Nanobody design against a UspA domain-containing protein

The target was a UspA domain-containing protein, of the universal stress protein family; the sequence used may be just one domain of it. The site was a largely hydrophobic patch around the C-terminal strand, bordered by helices and loops. Everything said here about structures and binding comes from computation, and none of it was measured.

Target sequence: MVFADVLSLVMFREILVPTDGSEGARRGVEHALDIGEKYGARIHTLYVVDEGVYATPALSGGELFLEELQDSGEIACEEIVSAAVDRGLDAVSHCVRGTPHREIVDYADEHDIDLIVIGKHGVAGHRHQHLGSCTDRVVRMAGVPVLPV

Starting nanobody: QVQLQESGGGLVQAGESLRLSCAASGGTSSINAMGWFRQAPGKEREFVASILVIHGLPYAMDFVKGRFTISRDNSKNTLYLQMNSLKPEDTAVYYCAAAVLPVLTDDEDNYDYWGQGTQVTVSS

The predicted pose of the binder on its target:
């Protein structure tokens, strides 16, 4: 009985599901909602506008383009929040600009996240399923369990 | 160092069950995730299921969901794979793997330690 009580104390209460709108991110959302439903966890969705990619000289439009990406990210997060609420879960959303792996790790620290569910980068990796560079960095830096899907 | 020893493989008929075991020894306090992979003859090694050591959260591939269950006995440092409703296509060498990082990953490069494998053969 004591060990069962200890295991319940490490149950997941705050789950972070970063999203970039990709199919991998959608799989991550489904897994996070399933786990959240099992443990009664709050769902945190985070959309990171990757400034490094869109700030290169090859990209034009500057600040206006980043605002459009941020608006799209907020819509994607609202859909995830709605899906969580439909399952009876608490959910919050956040959209930030920055370096994806840094923002994910910082958010997890700031909000006492106890599980990160994150899409593997790149649909092309399905068979061998190597982690993308962002996901690999999150796995190594987060200090909490990570489920890459 | 960490050593992993699989057991419980063998020859069974289609529709039967097997339970694989993987005993972990050595510096096992550094292990935060464990998993099962399999490799059929002439094929690439493929992920089956994994589990977080402390949290007990499992993750399994769709093709084995409902048939295979991963679990762990923390008091014995032993990982299990319960395989039900076995099919000839489940014939493979099954490998136990362990990771230092607490990650439920199907990427074999994230696993730091590997067992020698145990053969499972399912006849039709």
């Amino acid at each position: 009985m004591v060990f069962a009580d200890v295991l319940s104390l490490v149950m997941f209460r705050e789950i972070l599901v970063p999203t970039d709108g990709s199919e991998g991110a959608r799989r991550g959302v489904e897994h996070a909602l399933d786990i959240g439903e099992k443990y009664g966890a709050r769902i945190h969705t985070l959309y990171v506008v990757d400034e490094g990619v869109y700030a290169t000289p090859a990209l034009s439009g500057g600040e206006l383009f980043l605002e459009e990406l941020q608006d799209s990210g907020e819509i994607a997060c609202e859909e995830i929040v709605s899906a969580a609420v439909d399952r009876g879960l608490d959910a919050v959303s956040h959209c930030v600009r920055g370096t994806p792996h840094r923002e994910i790790v910082d958010y997890a620290d700031e909000h006492d996240i106890d599980l990160i569910v994150i899409g593997k980068h790149g649909v092309a990796g399905h068979r061998h399923q190597h982690l993308g560079s962002c996901t690999d960095r999150v796995v190594r830096m987060a200090g909490v369990p990570v489920l890459p899907v | 160092q960490v050593q992993l020893q699989e057991s419980g493989g063998g020859l069974v008929q289609a529709g039967e069950s097997l339970r694989l075991s993987c005993a972990a020894s050595g510096g096992t306090s550094s292990i935060n995730a464990m998993g099962w992979f399999r490799q059929a003859p002439g094929k690439e090694r493929e992920f089956v299921a994994s589990i977080l050591v402390i949290h007990g959260l499992p993750y399994a591939m769709d093709f084995v969901k409902g048939r295979f269950t991963i679990s762990r006995d923390n008091s014995k440092n032993t990982l299990y794979l319960q395989m039900n409703s076995l099919k000839p296509e489940d014939t493979a060498v099954y490998y136990c793997a362990a990771a230092v990082l607490p990650v439920l990953t199907d990427d074999e490069d994230n696993y730091d330690y590997w067992g020698q494998g145990t053969q499972v053969t399912v006849s039709s």

Numbering runs sequentially along each chain, not by an antibody scheme. In the starting model, the nanobody's CDR2 lay against target residues including Phe12, Ile35, Leu115 and Pro145. Its CDR3 made backbone hydrogen bonds with target Val146 and reached toward Lys120 and His130. All mutations were in the nanobody, and each design was built on and compared with the working design, the best one up to that point.

1. P102F replaced a CDR3 proline that rested on target Pro145 and made a backbone hydrogen bond with Val146. The design was less likely to bind, by the model, and could not be placed reliably on the target. Proline may hold the loop in shape for that bond, which a bulky, less constrained phenylalanine might not do.

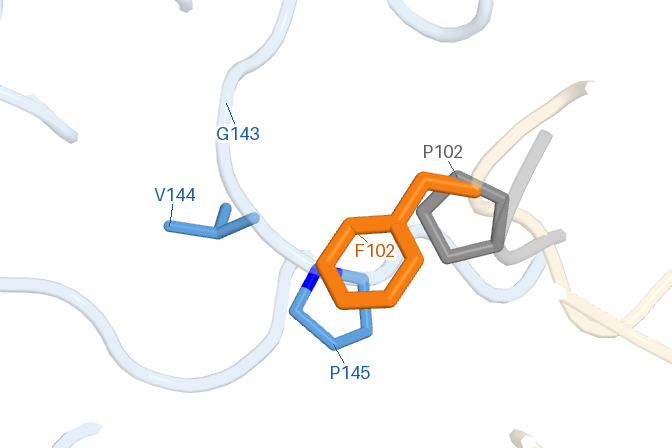
P102F near target Val144 and Pro145, with the old side chain gray, the new one orange and target residues blue, as in all close-ups. Only one of the repeated predictions is pictured each time, with dashes for its possible hydrogen bonds; only those that persist from model to model count as bonds in the text.

2. L104I and D107F came together in CDR3. Leu104 had packed against target Leu147 and hydrogen-bonded to the Val146 backbone, while Asp107 touched Gln129 and His130. A weaker binder was expected, and its pose was uncertain. Isoleucine branches close to the backbone and might disturb the pairing with the strand, but the two effects could not be separated.

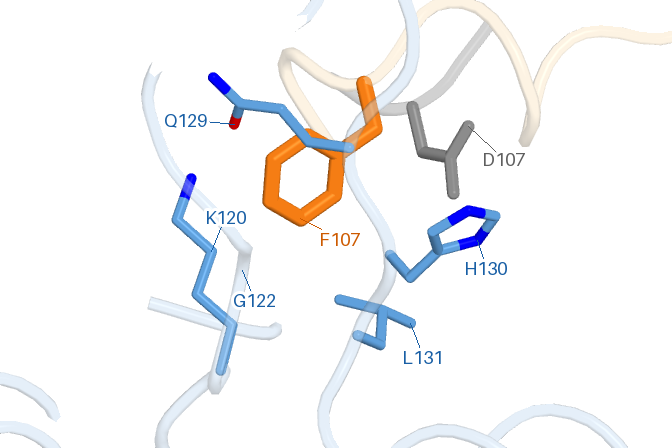
D107F beside target Lys120, Gln129, His130 and Leu131.

3. H55L changed a CDR2 histidine lying against target Val10, Phe12 and Pro145. The mutation was predicted to destabilize the complex, and no dependable pose emerged. Leucine looks reasonable among such nonpolar neighbors, so the position may need a different shape or a polar group.

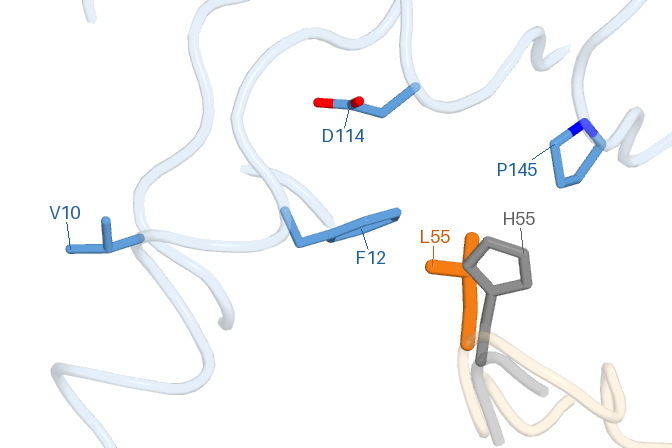
H55L among target Val10, Phe12, Asp114 and Pro145.

4. N110L altered a CDR3 asparagine that only grazed target Leu131 and Arg140. By the model, this design was far more likely to bind, and it became the working design. Leu110 brushed the same residues and also Val139. A nonpolar side chain probably suited the surface of Leu131 and Val139 better, although such light contacts hardly explain so large a gain.

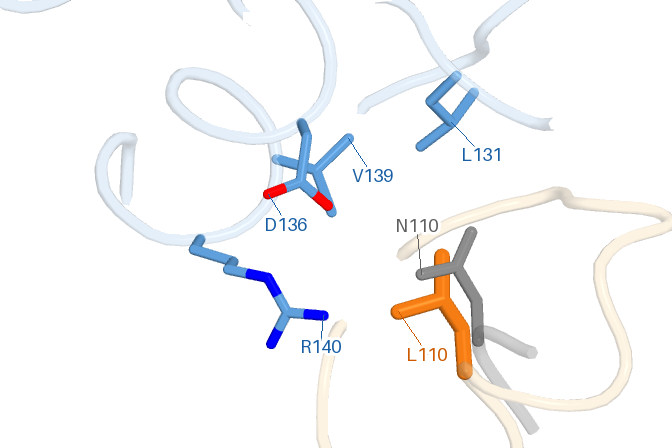
N110L with target Leu131, Asp136, Val139 and Arg140.

5. L104N was paired with D107T. Leu104 still sat on target Leu147 with its backbone bonded to Val146, and Asp107 touched His130. The result was expected to be a much weaker binder, with no trustworthy pose. Putting a polar amide against Leu147 was a plausible cause, though the threonine could have contributed.

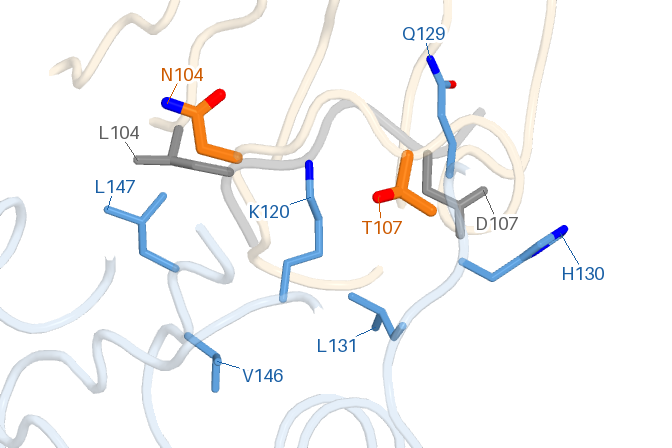
L104N and D107T with target Lys120, His130, Val146 and Leu147.

6. P102I and D106Y replaced the proline beside target Pro145 and Val146, and an aspartate that formed a salt bridge with Lys120. Together they were predicted to destabilize the complex severely, and the binding geometry was left unresolved. Losing either the proline's rigidity or the charge pair could have been responsible.

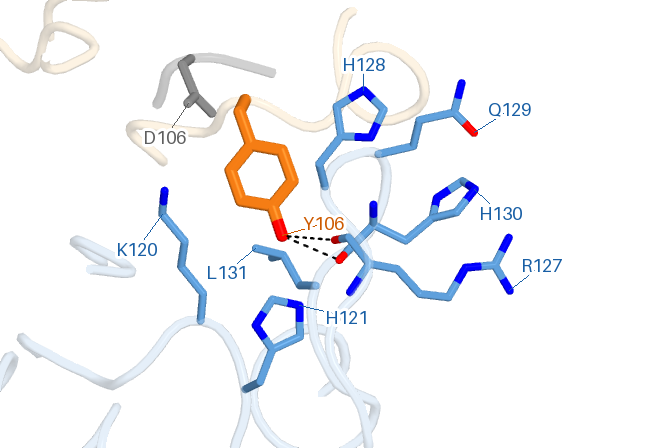
D106Y near target Lys120, His121 and the stretch from Arg127 to Leu131.

7. H55Q and D107Y changed both loops, at a histidine touching target Phe12 and Pro145 and an aspartate touching His130. This design was expected to be a stronger binder, and both mutations entered the working design. Gln55 kept the histidine's contacts and added Met11. Tyr107 spread over Lys120, Gln129, His130 and Leu131 and hydrogen-bonded to the His130 backbone. Glutamine's retained polarity and tyrosine's broader coverage were both plausible advantages, but neither could be credited alone.

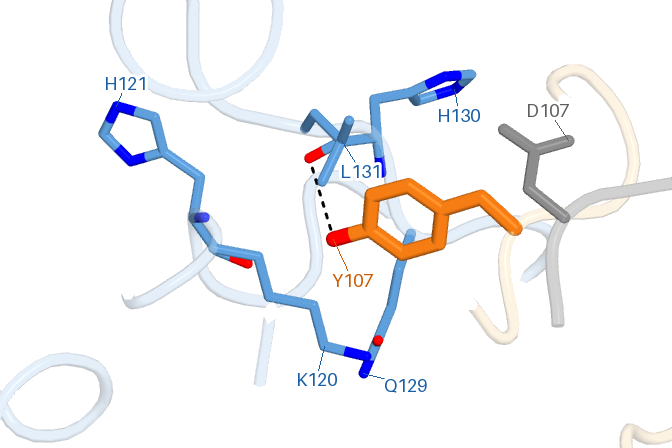
D107Y alongside target Lys120, His121, Gln129, His130 and Leu131.

8. T105V exchanged a hydroxyl for a methyl group at a CDR3 position with no persistent target contact. Binding became much less likely, by the model. Val105 did pack against target Pro148, so the contacts did not explain the loss. The threonine hydroxyl may have supported the loop's shape or been favorably exposed to water.

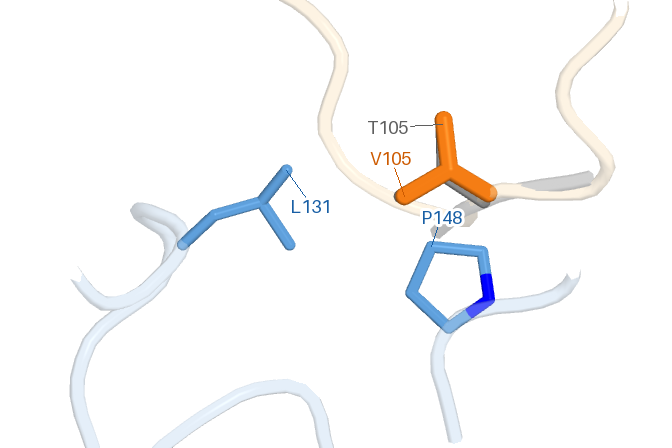
T105V near target Leu131 and Pro148.

9. L110Y revisited the leucine, which by now was packed against target Leu131. The mutation was predicted to stabilize the complex and was carried into the working design. Tyr110 lay on Leu131 and Val139 and hydrogen-bonded to Asp136, while the nanobody's Tyr107 gained contact with target His128. Tyrosine seemed to fit this mixed surface, offering a ring to the nonpolar residues and a hydroxyl to the acid.

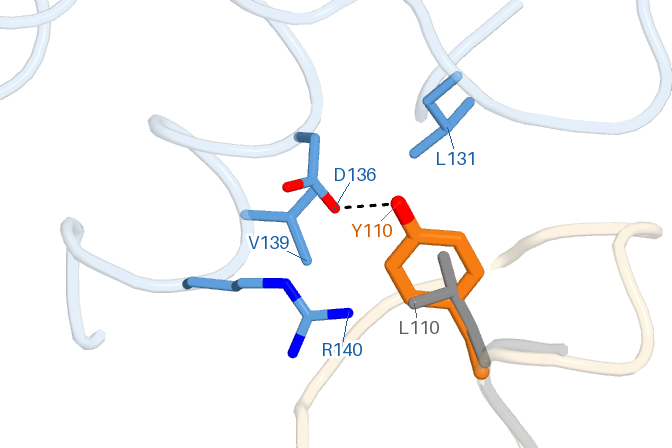
L110Y with target Leu131, Asp136, Val139 and Arg140.

10. D106W, on its own, replaced the aspartate paired with target Lys120. A far weaker binder was expected. Trp106 packed against Leu131 and Val149, but the salt bridge was gone, and the nanobody's Tyr107 also lost touch with Lys120. Hydrophobic contact apparently could not make up for the charge pair, consistent with design 6.

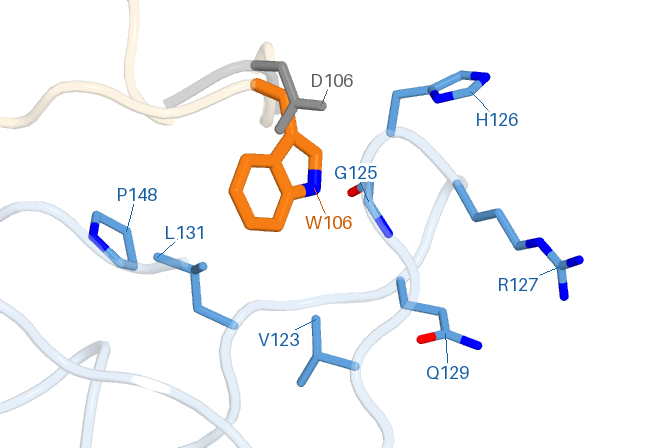
D106W near target His126, Arg127, Gln129, Leu131 and Pro148.

11. I54M changed a CDR2 isoleucine in glancing contact with target Val10. The design was about as likely to bind as before, by the model, and was not adopted. Met54 found no lasting partner on the target, suggesting that the original contact contributed little.

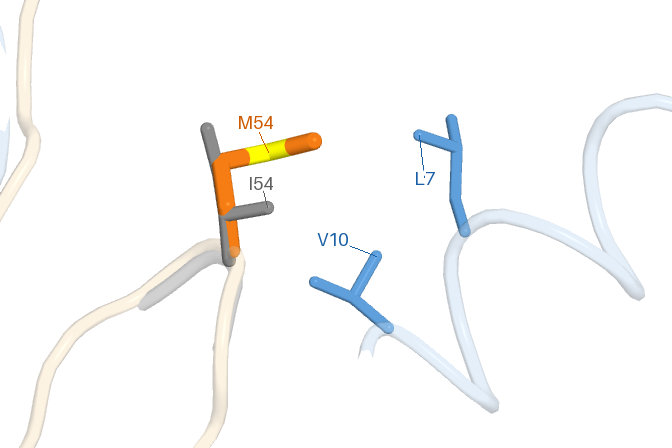
I54M beside target Leu7 and Val10.

12. Y59F and V103F were combined. Tyr59 in CDR2 had rested on target Leu147, and Val103 in CDR3 on Val139 and Pro148. The pair was predicted to destabilize the complex greatly, and no reliable pose was obtained. Phenylalanine may have been too large for the valine's niche, but loss of the tyrosine hydroxyl could also have mattered.

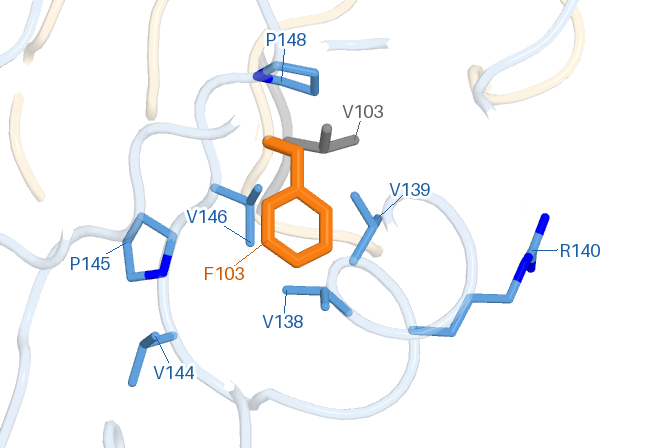
V103F, with the variant laid onto the earlier design's pose, near target Val139, Val146 and Pro148.

13. L57G removed the CDR2 side chain that packed against target Phe12, Ile35 and Leu115. This was expected to give a much weaker binder. Gly57 made no steady contact and the nanobody shifted, taking its Gln55 off target Phe12 and its Tyr59 off Leu147. The leucine probably anchored the loop in this hydrophobic cluster.

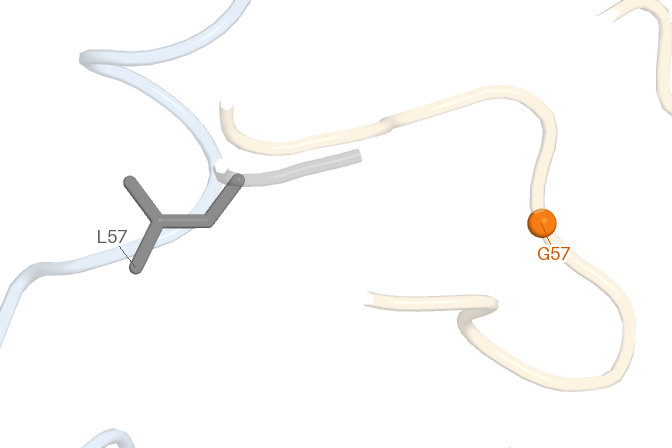
L57G, with the old binder laid onto the new pose and no target residue near enough to be drawn.

14. Y107T shortened the tyrosine that covered target Lys120 and His128 through Leu131, and whose hydrogen bond now went to the His128 backbone. Predicted stability was essentially unchanged, and the working design kept tyrosine. Thr107 touched only His130, so the ring's extensive contacts seemed to be worth little. In hindsight this cast suspicion on L104N in design 5, and cautioned against crediting the ring for design 7, although the backgrounds differed.

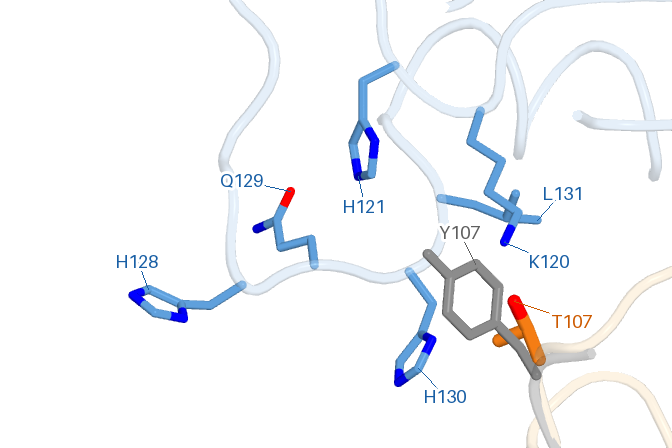
Y107T with target Lys120, His121 and His128 through Leu131.

15. I54L moved the branch point of the side chain that grazed target Val10. The design was expected to bind about as well as the working design, which stayed as it was. Leu54 brushed Met11 instead, probably trading one marginal contact for another.

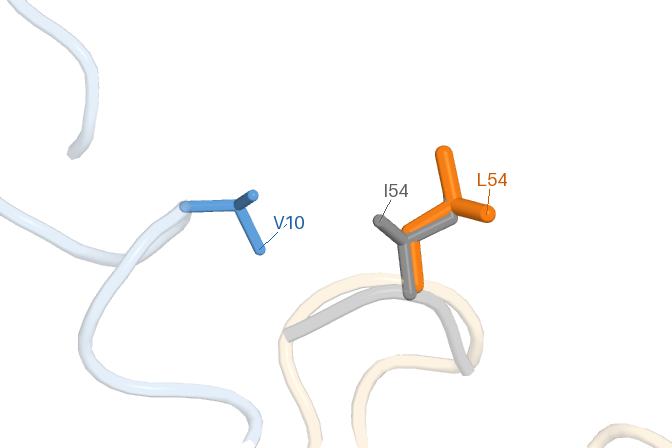
I54L next to target Val10.

16. D109Q put a longer, neutral side chain in place of a CDR3 aspartate hydrogen-bonded to target His130. The model made this design far less likely to bind. Gln109 had no consistent target contact and the pose moved, separating the nanobody's Leu101 from target Val139 and its Tyr107 from His128. The short carboxylate may have held CDR3 in position, which would explain the wider losses.

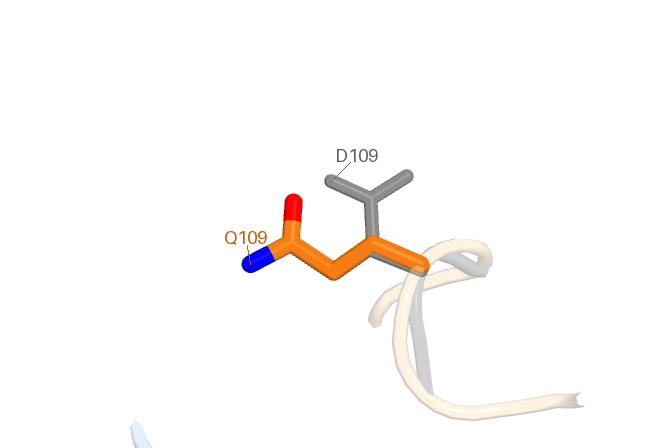
D109Q, with the old binder laid onto the new pose and no target residue within drawing range.

17. L57K and Y110W replaced the leucine on target Phe12, Ile35 and Leu115, and the tyrosine that lay on Leu131 and Val139 and bonded to Asp136. A large destabilization was predicted, without a credible pose. Lysine would bring charge into a hydrophobic cluster, and tryptophan is bulkier than tyrosine and lacks its hydroxyl. Either could account for the result.

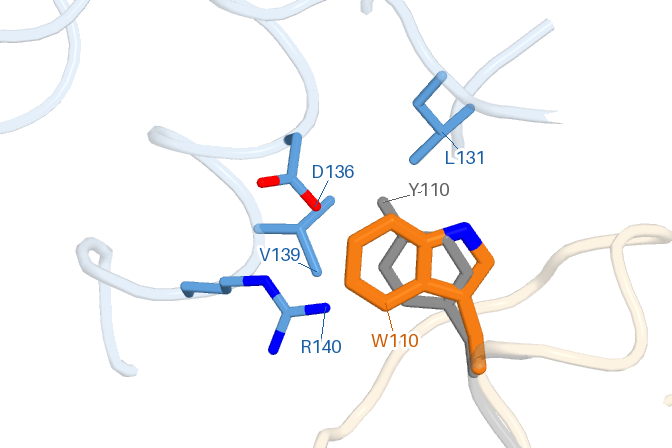
Y110W, with the variant laid onto the earlier design's pose, near target Leu131, Asp136, Val139 and Arg140.

18. I54V trimmed the isoleucine at the edge of target Val10. Expected binding strength stayed about level, and the mutation was not kept. Val54 made no regular target contact, and the nanobody's Tyr107 lost His128 at no evident cost. Like methionine and leucine, valine suggested a peripheral position that tolerated different nonpolar side chains.

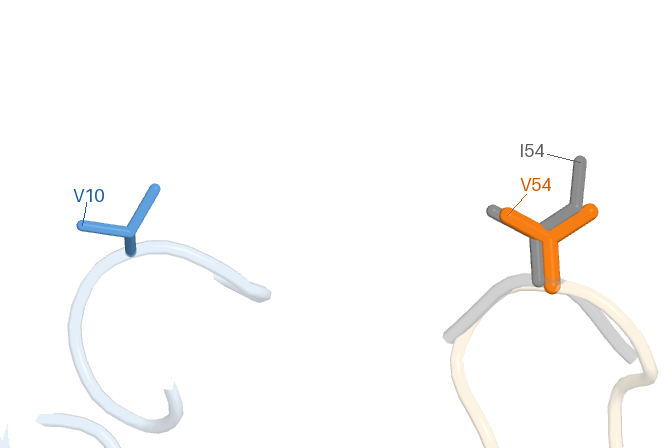
I54V next to target Val10.

The best design overall was design 9, which differed from the start by H55Q, D107Y and N110Y. It was expected to be a far stronger binder than the starting nanobody, and its interface was modelled with confidence.

Final nanobody: QVQLQESGGGLVQAGESLRLSCAASGGTSSINAMGWFRQAPGKEREFVASILVIQGLPYAMDFVKGRFTISRDNSKNTLYLQMNSLKPEDTAVYYCAAAVLPVLTDYEDYYDYWGQGTQVTVSS

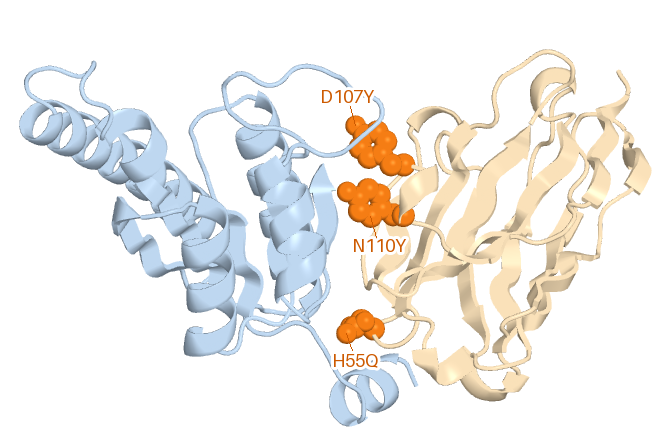
The whole final complex, with the target pale blue, the nanobody pale orange and the side chains that differ from the start as orange spheres.

For this target, the predictions favored a hydrophobic anchor in CDR2 and a CDR3 paired with the C-terminal strand. The anchor was Leu57, set against target Phe12, Ile35 and Leu115, with glutamine or histidine nearby at 55 and Tyr59 on target Leu147. Along the strand, the nanobody's Pro102 and Leu104 bonded to the Val146 backbone, with Val103 between them on target Val139 and Pro148. The evidence for keeping positions 59, 103 and 104 came only from paired mutations.

Beyond the strand, the predictions favored aspartates at nanobody positions 106 and 109, facing target Lys120 and His130, and threonine at 105. Position 110 gave the clearest gains: leucine improved on asparagine, and tyrosine did better still, packing on target Leu131 and Val139 while bonding to Asp136. Position 54 accepted several nonpolar residues, and 107 accepted tyrosine or threonine. By the model, the changes to avoid were removing the anchor, replacing the proline, giving up either aspartate, and assuming that extra hydrophobic contact would help, since at 105 and 106 it came with large predicted losses.